Binder mutations against an HxlR family transcriptional regulator

The target is an HxlR family transcriptional regulator from Bacteroidota: MELIDIDLIQKCPETYLLAVNDTLNVLAGKWKLPIMASLQFGKKRFKDLEKEIPKITPRMLSKELRDLELNGMVTRTVHDTFPVTIEYEFTESGKSFKNVIDAMIVWGIEHRKKVLK

The starting minibinder: SLIRVSPIDSDNVGYYVFYLATQAYMDPDADKDELRRQARRFIAWLESSPDADSRLYRAAKDWAEDLLRQL

The two are predicted to dock like this:
Amino acid sequence: MELIDIDLIQKCPETYLLAVNDTLNVLAGKWKLPIMASLQFGKKRFKDLEKEIPKITPRMLSKELRDLELNGMVTRTVHDTFPVTIEYEFTESGKSFKNVIDAMIVWGIEHRKKVLK
Amino acid sequence: SLIRVSPIDSDNVGYYVFYLATQAYMDPDADKDELRRQARRFIAWLESSPDADSRLYRAAKDWAEDLLRQL
């Protein structure tokens, strides 16, 4: 996989806006972060995710997994077993998103301490 | 549940905060005693790490301690 050229992104405003929008799409909605938090433990089947995420419905889980797959965060693997096994796991791009998550945690907790009790 | 047996990983501390938060805040029927045990386990793990003084680990620990006060 080729590295992203940060200098090219900064010199082309349209590319920069698309990259920011892609990041925002990964964070969008109620369910993507809980799904990603579950996947950090490893490969999961659909019913494993459904069990681990309180109050998510199968319809919402299916929609969110498709969105994460389209955003390149998650891959769906169909195993040639009997019965067929379908597993979800992070892509390499999805694994690297942890750096964004860590920054959010640091900022959010420090911010809360300054302005809330 | 998965949280009771899941390994805590130095590469996924921020995700672990969100995982615990999901269980604590989005499930009104969550087992509070189990959440307390997992939060204490997380704190002990953070304290034992060579990265215990990092901004991330201190923030995660502060959050987990606050969770314990709420439960």

Every structure and every effect on binding described here is computed, and none is measured.

1. Problem: The starting design is our first reference for comparison. L56R replaces its Leu56, which sits in helix 3 against the target's Asp102, Ile105 and Val106. Is that a help, a hindrance or neither for predicted binding? Solution: A large hindrance. The mutant has no reliable placement on the target, plausibly because a long, charged side chain fits this partly hydrophobic patch less well than leucine.

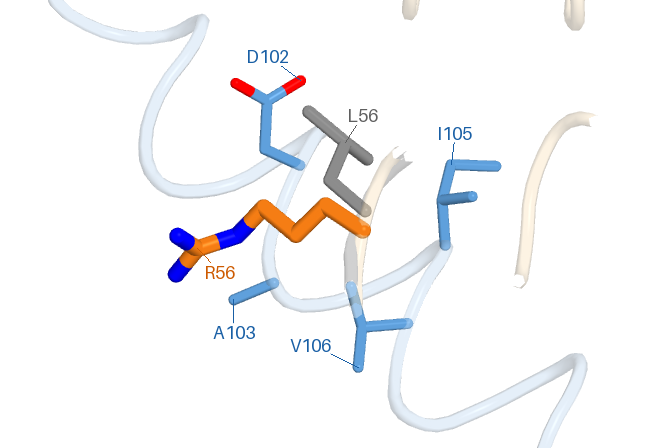
L56R overlaid on the reference pose, with the old side chain in gray, the new one in orange, and target residues Asp102, Ala103, Ile105 and Val106 in blue. In every panel, a dashed line is a polar contact in that particular model; some don't hold up in repeat predictions, and the text doesn't count them.

2. Problem: G14I adds a branched side chain at Gly14 in the binder's helix 1, where the backbone hydrogen-bonds to the target's Asp102. Quick check on the prediction: gain, loss or wash? Solution: A heavy loss, with no convincing bound arrangement. Glycine probably lets the helix come close enough to make that bond, and isoleucine may hold it away.

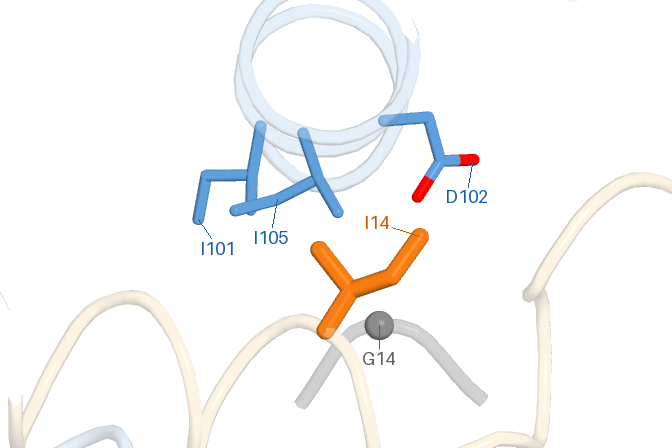
G14I beside target residues Ile101, Asp102 and Ile105.

3. Problem: L56I swaps the binder's leucine for its isomer, next to the target's Asp102, Ile105 and Val106. Does it make a better predicted binder? Solution: No, a much worse one, whose position on the target is uncertain. Size and hydrophobicity hardly change, so shape is the likely issue: isoleucine branches closer to the backbone and is less comfortable in a helix.

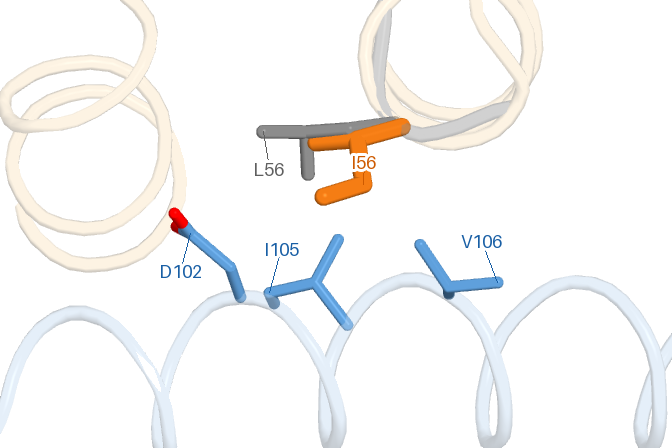
L56I superimposed on the reference pose, with target residues Asp102, Ile105 and Val106.

4. Problem: G14Y puts an aromatic ring where the binder's glycine backbone meets the target's Asp102. Is the mutant expected to lose or gain affinity relative to the reference? Solution: It loses a great deal of predicted affinity, and no dependable complex emerges. Tyrosine can form hydrogen bonds of its own, but there seems to be no room for its ring.

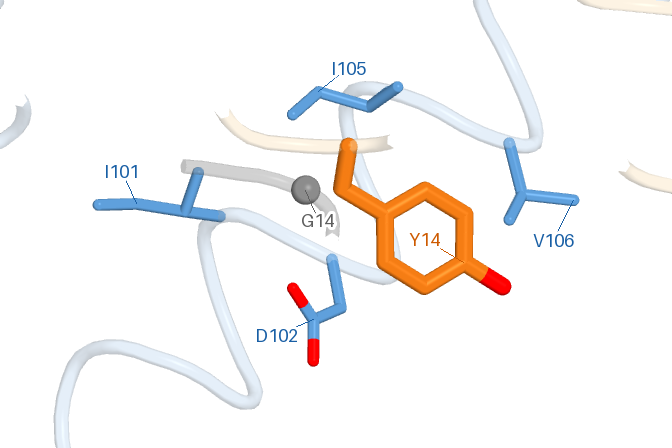
G14Y with target residues Ile101, Asp102, Ile105 and Val106.

5. Problem: Asp27, in the loop after the binder's helix 1, rests against the target's Pro54. What is the computed verdict on D27F: help, hindrance or neither? Solution: A serious hindrance, leaving the binding mode unresolved. Aromatic rings often stack well on proline, but this loop may need a small polar residue to hold its shape.

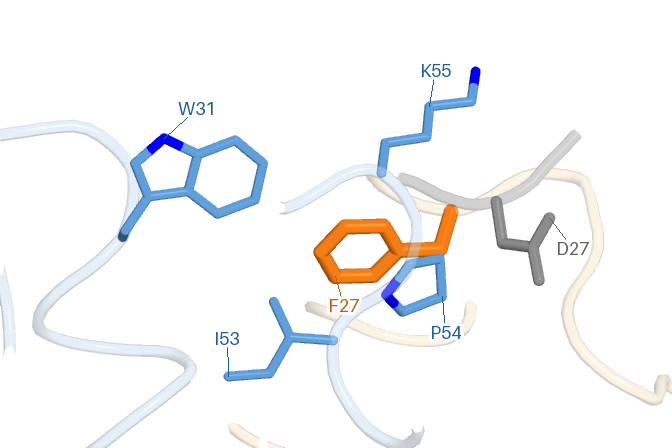
D27F near target residues Trp31, Ile53, Pro54 and Lys55.

6. Problem: L56W brings the largest side chain to the spot where the binder's leucine touches the target's Asp102, Ile105 and Val106. Gain, loss or wash? Solution: A large predicted loss, with no clear docking position. Extra hydrophobic surface is useful only if it fits, and tryptophan probably crowds the target helix.

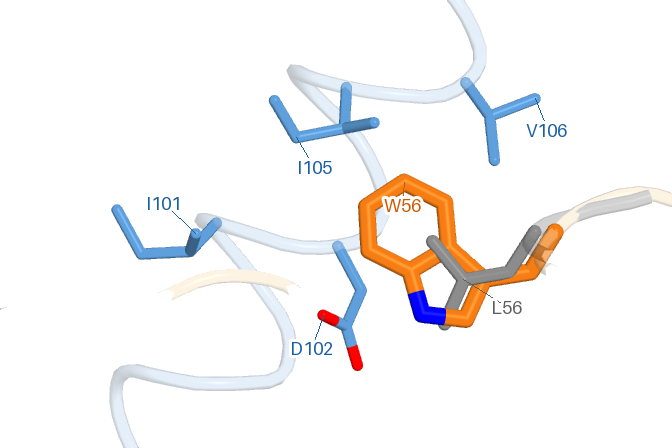
L56W laid over the reference pose, with target residues Ile101, Asp102, Ile105 and Val106.

7. Problem: Y16G removes the side chain of Tyr16, in the binder's helix 1, which leans on the target's Phe41. Does this improve the binder? Solution: No, it is predicted to be far worse and cannot be placed with confidence. Two costs are plausible: the aromatic contact disappears, and flexible glycine loosens the helix.

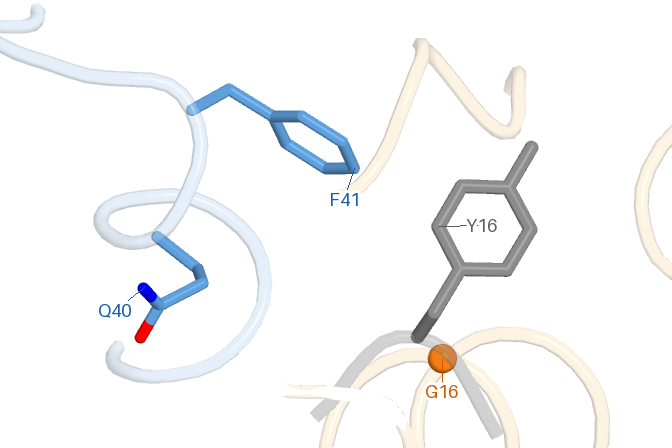
Y16G opposite target residues Gln40 and Phe41.

8. Problem: Y16F removes only the hydroxyl from the binder ring that meets the target's Phe41. Does affinity fall or rise? Solution: Predicted affinity falls sharply, and the bound structure is again uncertain. A ring alone appears insufficient, which suggests a role for the hydroxyl, although the reference's contacts do not reveal one.

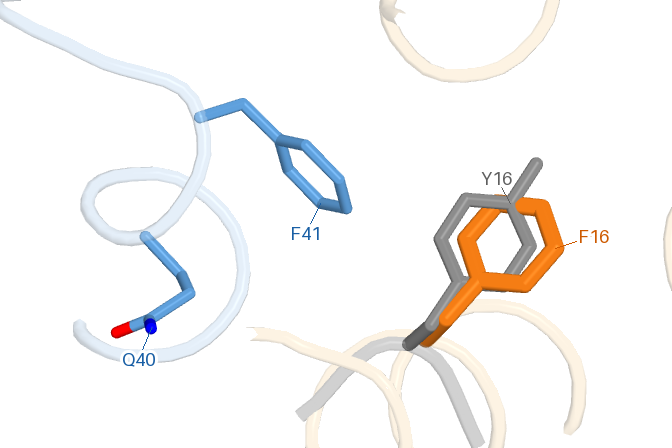
Y16F alongside target residues Gln40 and Phe41.

9. Problem: G14S places a small polar side chain at the binder's backbone contact with the target's Asp102. Would you call it a help, a hindrance or neither? Solution: A major hindrance to modelled binding, with no trustworthy complex. Since serine fares as badly as isoleucine and tyrosine, the approach may be too tight for even a small side chain.

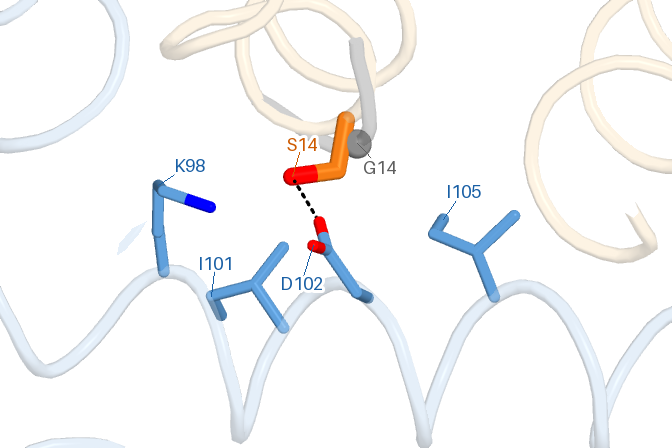
G14S among target residues Lys98, Ile101, Asp102 and Ile105.

10. Problem: Arg55, in the binder's helix 3, lies against the target's Val106 and forms a salt bridge with its Glu110. R55E reverses the charge. Gain, loss or wash? Solution: A steep loss in predicted binding, and no settled orientation on the target. Glutamate probably turns attraction to the target's Glu110 into repulsion. The starting design remains the reference.

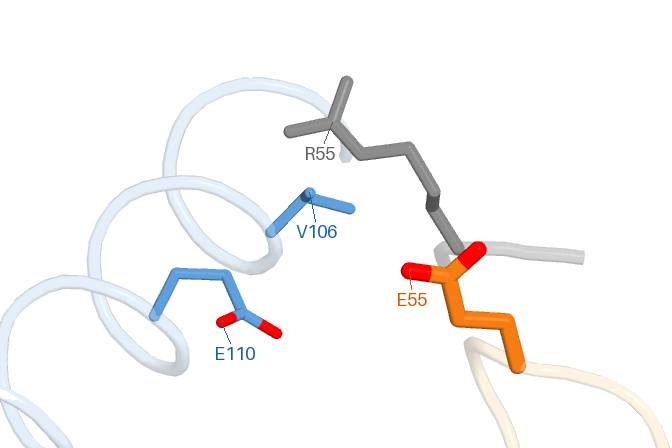
R55E with target residues Val106 and Glu110.

11. Problem: Phe18, in the binder's helix 1, contacts the target's hydrophobic Leu33, Ile101 and Ile105. Does F18I, which trades its ring for a smaller aliphatic group, make a better binder? Solution: Yes, a far better one by prediction, and it becomes the reference. Ile18 keeps those partners and also reaches the target's Ala37. Its compact shape probably fits between the target helices more easily than a broad, rigid ring.

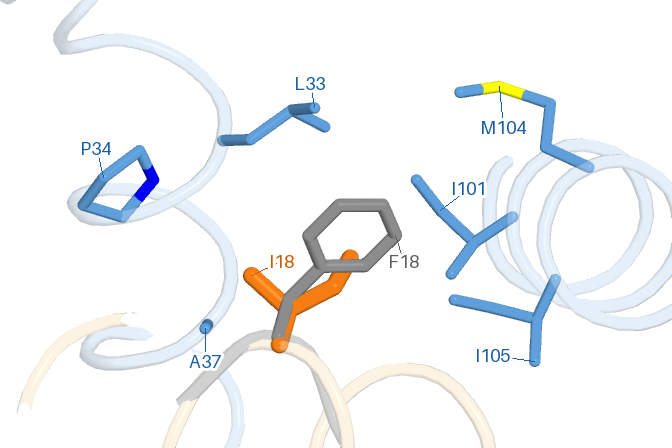
F18I surrounded by target residues including Leu33, Ala37, Ile101 and Ile105.

12. Problem: V17K puts a charge at the neighbouring binder position, where Val17 touches the target's Ile105. Does the mutant lose or gain affinity against the new reference? Solution: It loses heavily in computed affinity and lacks a credible bound position. Lysine would probably have to shed water against a hydrophobic surface that offers its charge little in return.

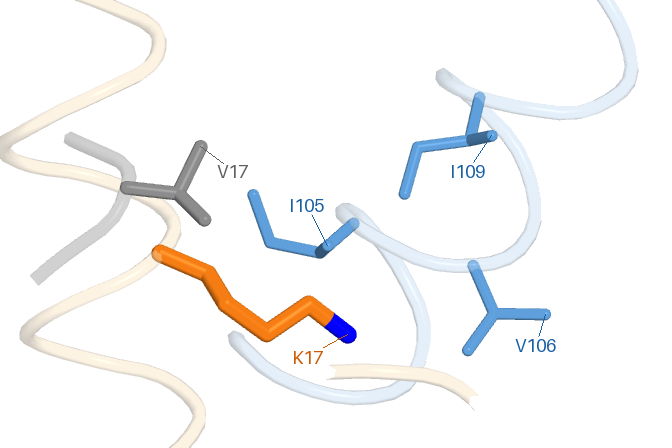
V17K facing target residues Ile105, Val106 and Ile109.

13. Problem: In the reference, the binder's loop residue Asp11 makes a backbone hydrogen bond to the target's Gln40 and lies against its Lys98. What is the verdict on D11Y: help, hindrance or neither? Solution: A strong predicted hindrance, with the complex poorly defined. Tyrosine removes a negative charge beside that lysine, and its bulk may also push the loop out of place.

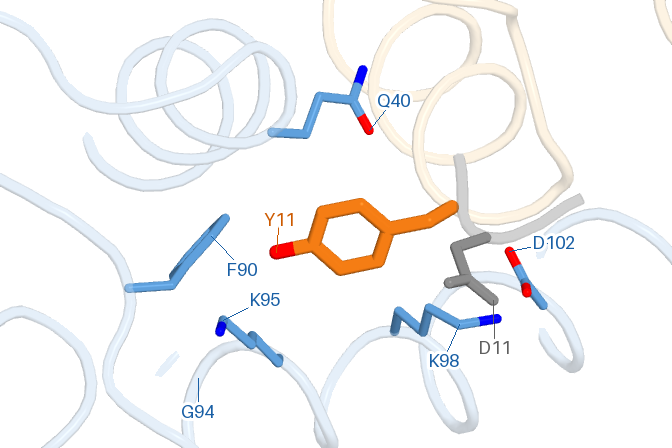
D11Y near target residues including Gln40, Phe90 and Lys98.

14. Problem: I8V trims a carbon from Ile8, a binder loop residue with no consistent target contact in the reference. Gain, loss or wash? Solution: A predicted wash, so Ile8 stays. Valine makes no lasting contact either, which may explain the tolerance. Elsewhere, the binder's Tyr15 picks up the target's Phe90 without any clear benefit.

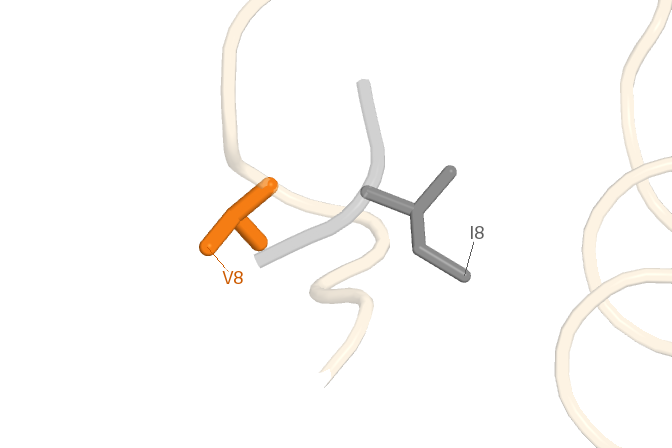
I8V, with the reference binder laid onto the mutant's pose and no target residue near enough to draw.

15. Problem: R41E reverses the charge of Arg41, in the binder's helix 2, which has no regular partner on the target. Is the result a better binder? Solution: No, predicted binding is about the same, and the mutation is not kept. Glu41 also stays clear of the target, so its charge probably matters little to the interface.

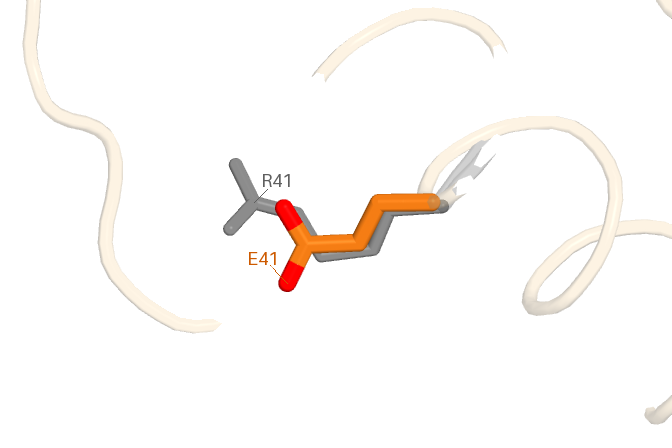
R41E, with no target residue close enough to show.

16. Problem: Q38A shortens Gln38, another residue of the binder's helix 2 without a persistent target contact. Does affinity fall or rise? Solution: Predicted affinity rises, and Q38A joins F18I in the reference. Ala38 does not engage the target itself, but the binder's Arg4, Tyr15 and Tyr19 gain contacts with the target's Phe41, Phe90 and Glu52, respectively. Alanine favors helices and may steady the fold, though the contacts do not establish the cause.

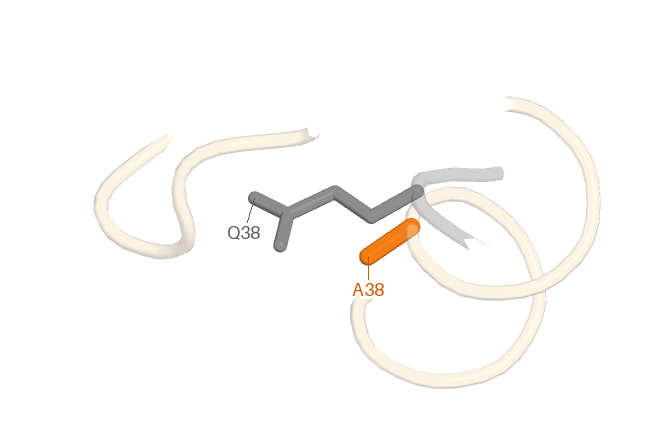
Q38A, with no target residue within drawing range.

17. Problem: L56R is now made alongside F18I and Q38A, in a reference whose Leu56 touches the target's Asp102 and Val106. Help, hindrance or neither in this setting? Solution: A large predicted hindrance, so leucine stays. This time the mutant has a defined pose, in which Arg56 keeps both partners and adds a salt bridge to the target's Asp102. However, the binder's Asp11 loses its salt bridge to the target's Lys98, and binder residues Tyr15 and Tyr19 part from the target's Phe90 and Glu52. Accommodating arginine may shift the binder at a cost greater than the local gain.

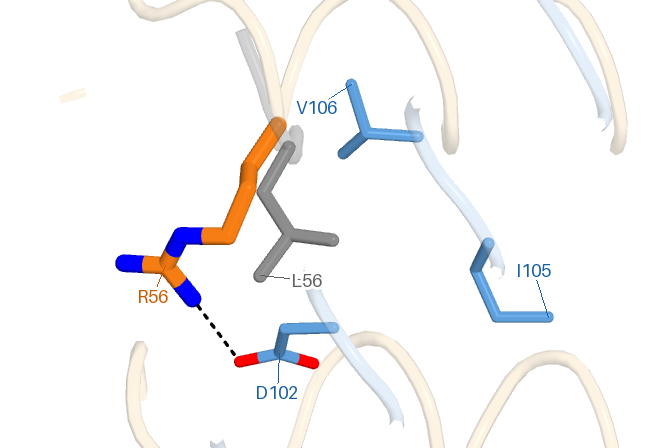
L56R beside target residues Asp102, Ile105 and Val106.

The best design overall carries F18I and Q38A and is predicted to bind far better than the start: SLIRVSPIDSDNVGYYVIYLATQAYMDPDADKDELRRAARRFIAWLESSPDADSRLYRAAKDWAEDLLRQL

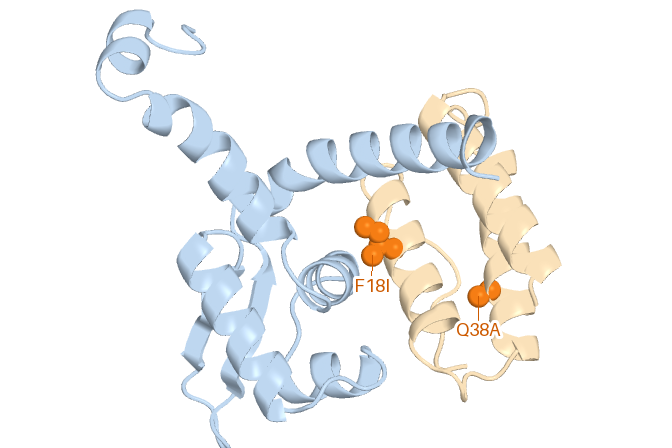
The whole final complex, with the target in pale blue, the binder in pale orange, and the side chains changed by F18I and Q38A as orange spheres.

So what does this target want? The predictions favor a closely fitted helix 1 on the binder. That means glycine at 14 for the backbone bond to the target's Asp102, tyrosine at 16 against its Phe41, and compact hydrophobic residues, valine at 17 and isoleucine at 18, around its Ile105. In helix 3 they favor arginine at 55, opposite the target's Glu110, and leucine at 56. The binder's loops do better with aspartate at 11 and 27 than with the aromatic residues tried, and alanine at 38 seems to help from outside the interface.

Other modelled contacts are untested by mutation. The binder's Tyr15 spreads across the target's Met36, Ala37, Gln40, Phe90, Lys98 and Ile101. Binder residues Thr22, Gln23 and Met26 cover the area around the target's Trp31, Pro34 and Pro54, while binder residues Asp62 and Trp63 meet the target's Lys113 and Ile109.

The predictions argue against adding a side chain at binder position 14, putting a positive charge at 17 or 56, or reversing the charge at 55. Even conservative swaps such as Y16F and L56I are costly, at least in the starting design, and a new salt bridge is best judged together with whatever the rest of the interface gives up for it.